Researcher: The binder covers a helical surface of a tetratricopeptide repeat protein from unclassified Rotaria, where charged side chains mingle with aromatic and aliphatic ones. The target sequence, possibly a single domain, is: MAEGRALSNNNNVNYLLQDYSTSIEYFDKRLTIAKECNDQIGQRRAHTNLGNAYLYLEEYDKARYHYREAMIISEVMNDGLFLAQLCFILGRVYNIKQDYETSIYFHEKHLNIAHKFQDYRVECQAYLILSQLYEKINQYDKTKKYRNLYKSLAREIDETNEKKVCSKSNALKVSCI

The starting design, a 67-residue minibinder, is: DEYDKEFWKAIREFVKMDKEEQKKYIKELRAKLAELEAKDDGSEESQAEVKFARDLLIIMRGDLAAA

Here is the predicted structure of the unmutated complex.
């Protein structure tokens, strides 16, 4: 599991485990400080980073707990761009767990946010992912729908990129933190 | 964490509903939350019920209810 990644990156399992244990301790302290300071952005950042660390360790329940807390903060702050990032991550988590219906739910939520902000590159990515997920659950009408939307939007993006690459990329800013 | 387990179980059940069932579920959840808030006596049990319904509604609301 982690050994394959360690070998490809010249790391070993012990090094990787030590790095993530240290990261978790650090972000737990950051979370405590952010709560004491009533720092909502800091709390969300710490939760997201803890979720990412636990996700890498394949501790999916702990990862989901932290992502849930970050999502609640993002909704309270009305921060759709950050919420989209969390939806994308949860969609991937549920795909790994082979819970394709829940994965679809979060990827459709991600798509709706991308569409609202007219982020065509993210929309295109979401169409492809959704076509693949619906294929896995044998919903072929929706597979074909999203595959056609993907092809159509990908062609449109290619034609625009020949002339005005950056002008449309501001519709949905995928800002991490 | 039993709270987190129940939370994600509710999400999985919600996901299996069609759009009309989801709209109905959210409407009923809003009514349930209002009822729980009105009857909240400050006990840990009351506050946990309010928090659970609120957290679910916060996560679910952006999809189908009034969007």

How do they meet?

Modeller: All structures and outcomes here are computational estimates, with nothing measured. In the binder's first helix, Y3, D4, F7 and W8 gather around target R68, and F14 and V15 lie against target Y105. In its third helix, D55, I58 and I59 cover target I72, while D63 sits by target Y105 and K109.

Researcher: What does F7D do to the binder?

Modeller: It is predicted to be deleterious. F7 rests against target R68, and the variant has no reliable placement. Aspartate could in principle pair with arginine, but it probably cannot replace the broad surface of a ring.

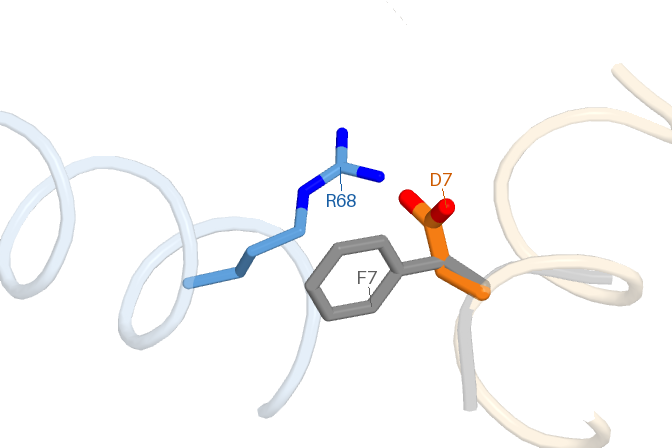
F7D overlaid on the earlier pose near target R68, with the old side chain gray, the new one orange and target residues blue, as in all close-ups. These views use one predicted model apiece and draw its polar contacts as dashes; only those that persist from model to model count as bonds in the text.

Researcher: And F7H/M60K?

Modeller: That variant is far less likely to bind, by the model. It alters the ring beside target R68 and puts a charge where M60 grazes target Y105. With no dependable pose, I cannot divide the blame.

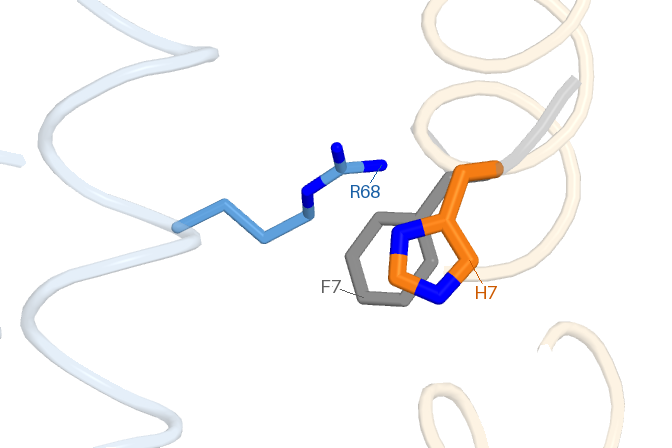
F7H overlaid on the earlier pose, with target R68.

Researcher: What about Y3L/F7M?

Modeller: The pair is predicted to be harmful. Both original rings lean on target R68, and the replacements' positions are uncertain. Flat aromatic faces suit arginine's guanidinium group, so greasiness alone may not suffice.

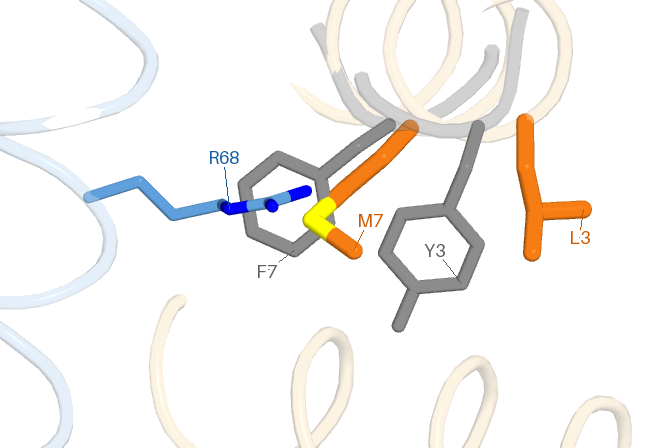
Y3L/F7M overlaid on the earlier pose, with target R68.

Researcher: How does R61H in the third helix fare?

Modeller: It comes out neutral in the prediction. R61 only brushes target E75, and histidine finds no lasting partner. Binder V15 also loses touch with target T102, apparently at little cost. The starting design stays.

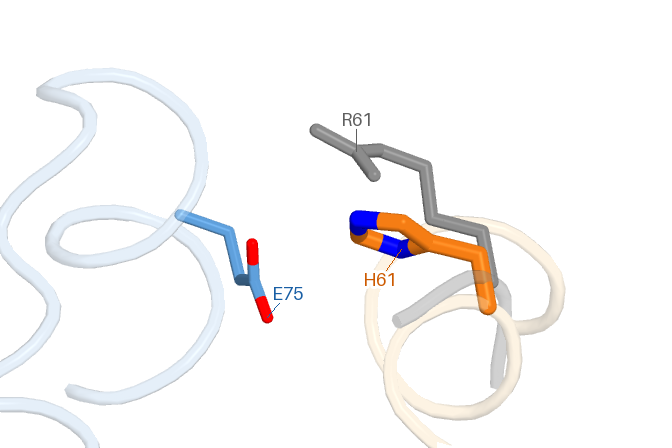
R61H with target E75.

Researcher: What happens with D1P, at the binder's N-terminus?

Modeller: The model makes binding far less likely. D1 is a loop residue with no consistent hold on the target, yet the variant cannot be placed reliably. The contacts do not explain this.

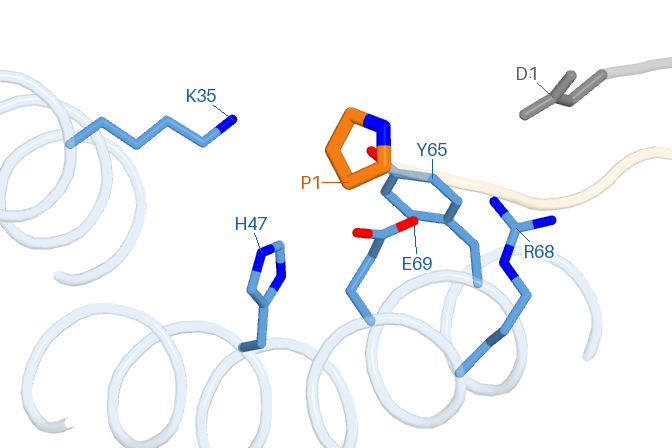
D1P overlaid on the earlier pose, with target K35, H47, Y65, R68 and E69.

Researcher: And I59P?

Modeller: It is predicted to be strongly deleterious. I59 nestles against target M71 and I72, and its backbone hydrogen-bonds to target K109. The variant's pose is unresolved, but proline probably both distorts the third helix and removes a useful hydrophobic side chain.

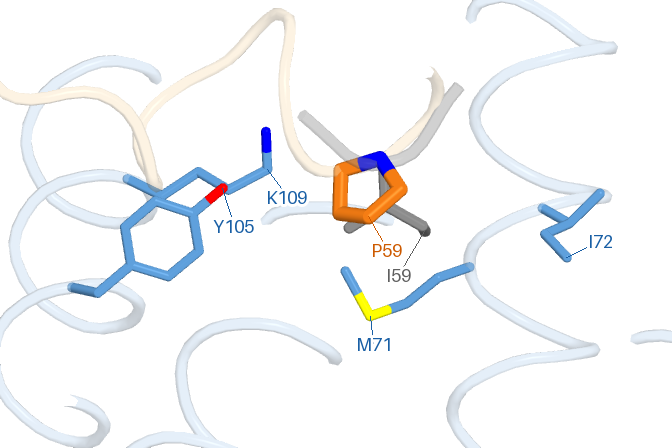
I59P overlaid on the earlier pose, with target M71, I72, Y105 and K109.

Researcher: What does Y3Q/F7Q give?

Modeller: A design less likely to bind, by the model, with no trustworthy pose. Glutamine can hydrogen-bond, but it lacks the aromatic face that both original residues offer target R68, which may be the loss.

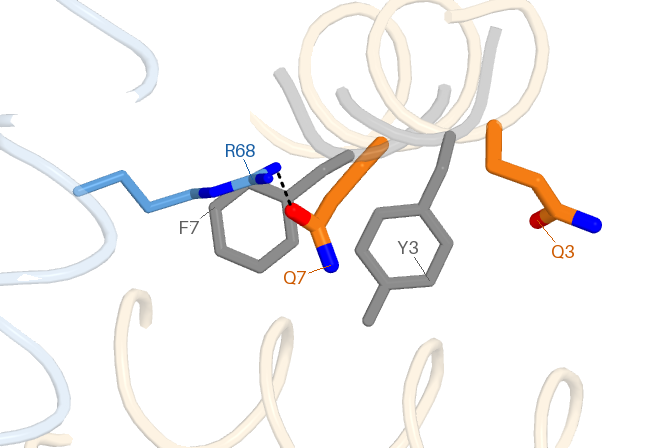
Y3Q/F7Q with target R68.

Researcher: How about F7M/K16E?

Modeller: Together they are predicted to be very harmful. The ring against target R68 goes, and K16, at the fringe of target E101, turns negative. Repulsion there is plausible, but the placement is uncertain and neither mutation is isolated.

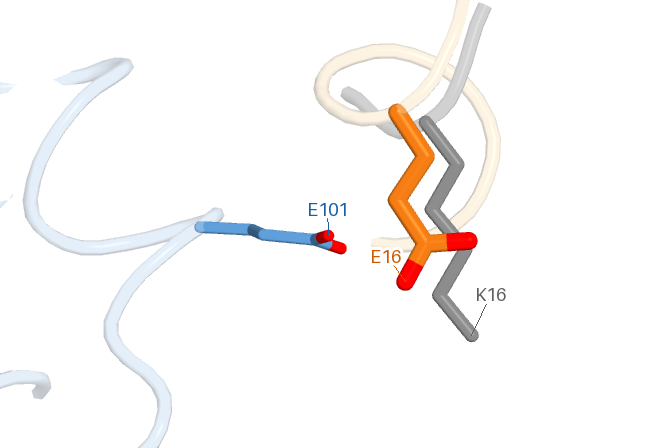
K16E overlaid on the earlier pose, with target E101.

Researcher: What does K24A do in the second helix?

Modeller: The prediction is that it is harmless, with no gain either. Neither lysine nor alanine here keeps in touch with the target. The starting design remains the best design so far.

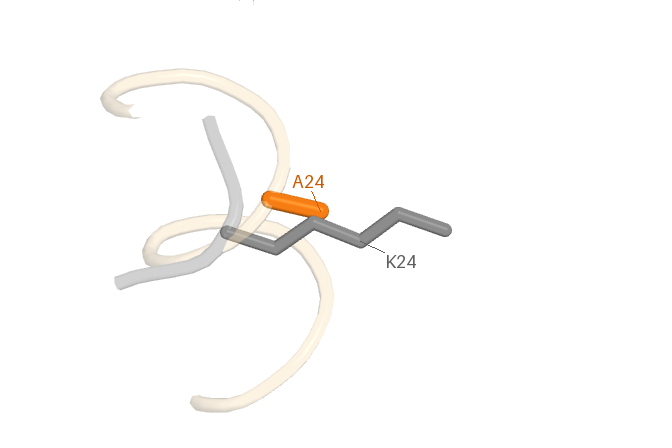
K24A, with no target residue close enough to draw.

Researcher: And E6K/I58V?

Modeller: This pair is predicted to be beneficial, and the variant becomes the best design so far. Position 6, in the first helix, has no regular target partner before or after. I58 lies against target I72 and E75, whereas the smaller valine keeps only E75, and binder V15 loses target T102. These contacts do not explain the gain, and neither mutation can take the credit alone.

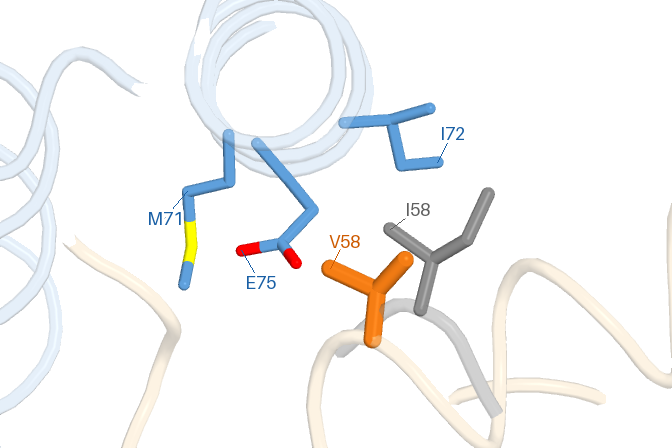
I58V with target M71, I72 and E75.

Researcher: With those carried forward, what does D63E do?

Modeller: It makes the design far more likely to bind, by the model, and is kept. In the preceding design, D63 forms a salt bridge with target K116. E63 instead pairs with target K109, and both rests against and hydrogen-bonds to target Y105. The charge is unchanged, so the extra methylene's reach probably matters.

The pose also shifts. Binder D4 and W8 gain hydrogen bonds to target Y94, and W8 meets target M71. D4 leaves target Y65, while W8 and R12 leave target R64, relieving a close approach between two arginines. The benefit may therefore be spread across the interface.

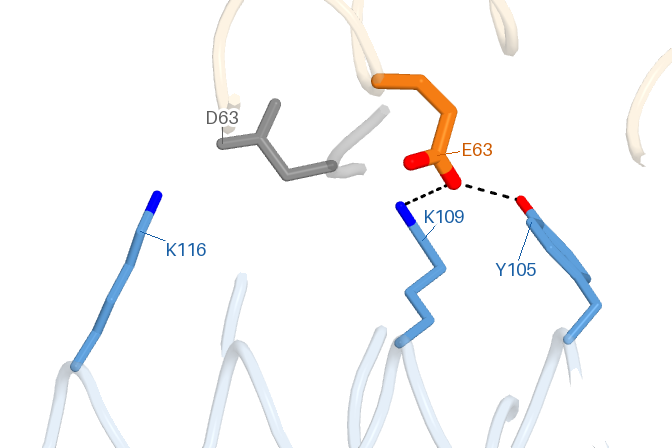
D63E with target Y105, K109 and K116.

Researcher: On that background, how does F7L/A66K fare?

Modeller: It is predicted to be deleterious. Leucine still lies against target R68, though without a ring. Near the end of the third helix, A66 skims target K116, while lysine skims target K109 and N112. Either the lost ring or positive charge near target lysines could be responsible.

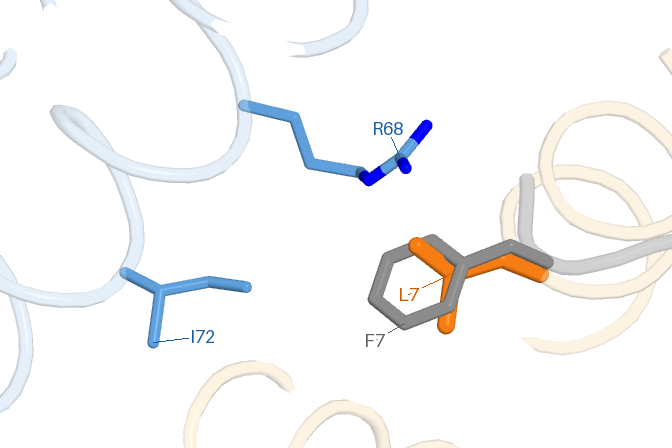
F7L with target R68 and I72.

Researcher: And F7H by itself?

Modeller: Binding becomes less likely, by the model, than for the best design so far. Histidine keeps the contact with target R68, but its ring is smaller and more polar. Taken with F7D, this suggests that the position wants a large, nonpolar aromatic face.

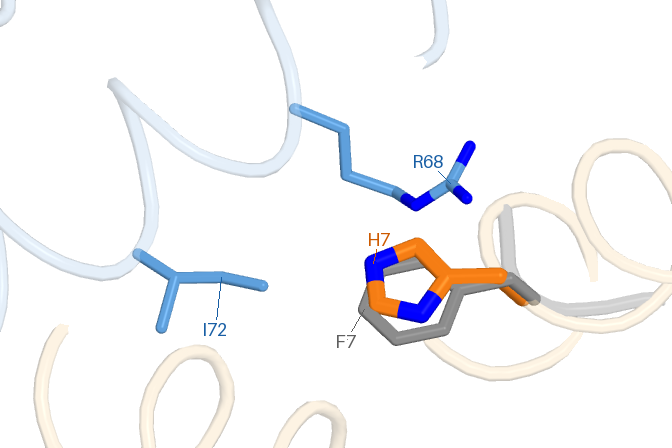
F7H with target R68 and I72.

Researcher: What about D4M?

Modeller: The predicted effect is severely harmful. D4 now forms salt bridges with target R64 and R68 and a hydrogen bond with target Y94. Methionine merely lies against target Y65 and R68. Binder Y3 also loses R68, and although binder D55 gains a salt bridge to that arginine, binder K51 brings a like charge close to it. The carboxylate appears to anchor this region.

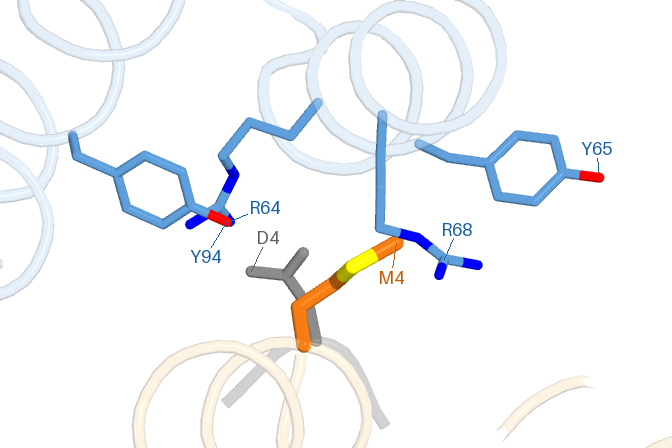
D4M with target R64, Y65, R68 and Y94.

Researcher: And V58A?

Modeller: It is predicted to be neutral and is not carried forward. In the current pose, V58 sits against target V76, while alanine only lightly meets target I72, E75 and V76. Bulk here seems to matter little.

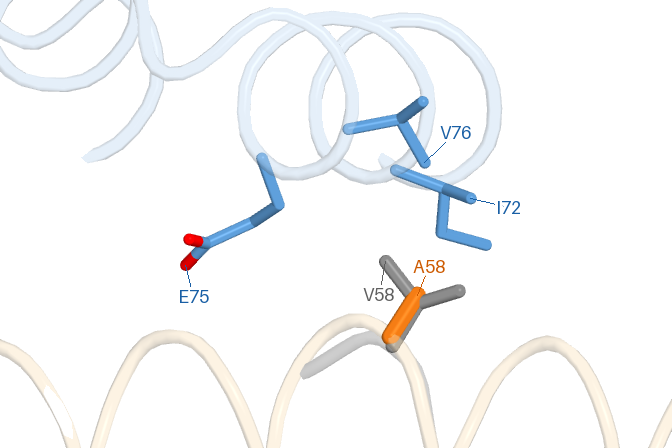
V58A with target I72, E75 and V76.

Researcher: Which design comes out best overall?

Modeller: E6K/I58V/D63E, which has a confidently modelled interface and is far more likely to bind than the start, by the model. Its sequence is: DEYDKKFWKAIREFVKMDKEEQKKYIKELRAKLAELEAKDDGSEESQAEVKFARDLLVIMRGELAAA

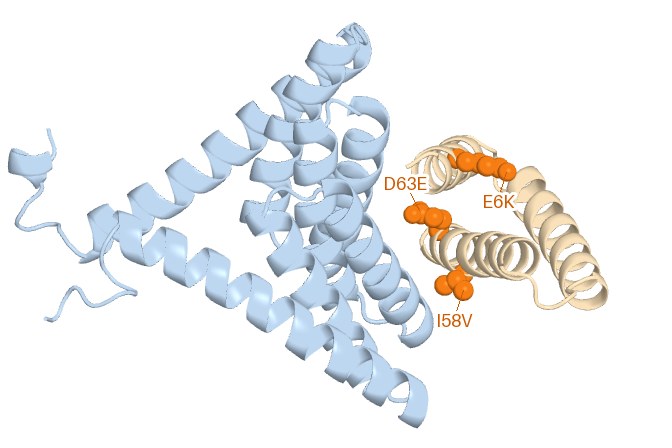
The final complex, with the target pale blue, the binder pale orange and side chains that differ from the start as orange spheres.

Researcher: So what does this target want from a binder?

Modeller: The predictions favor a carboxylate at binder position 4, for target R64, R68 and Y94, and phenylalanine at 7, against target R68. At 63 they favor glutamate over aspartate, reaching target Y105 and K109. They also favor keeping I59, a helix-compatible hydrophobe over target M71 and I72, although proline is its only comparison.

Other modelled contacts have no variant that isolates them. Binder Y3 flanks target R68, and W8 spans target R68, M71, Y94, T102, Y105 and F106. Binder I11 and V15 cover target Y105, while R12 and K51 pair with target E101 and E69, respectively.

Positions 24, 58 and 61 tolerate the substitutions tried. The predictions argue against removing the charge at 4, putting a smaller, more polar side chain at 7, or placing proline at 1 or 59.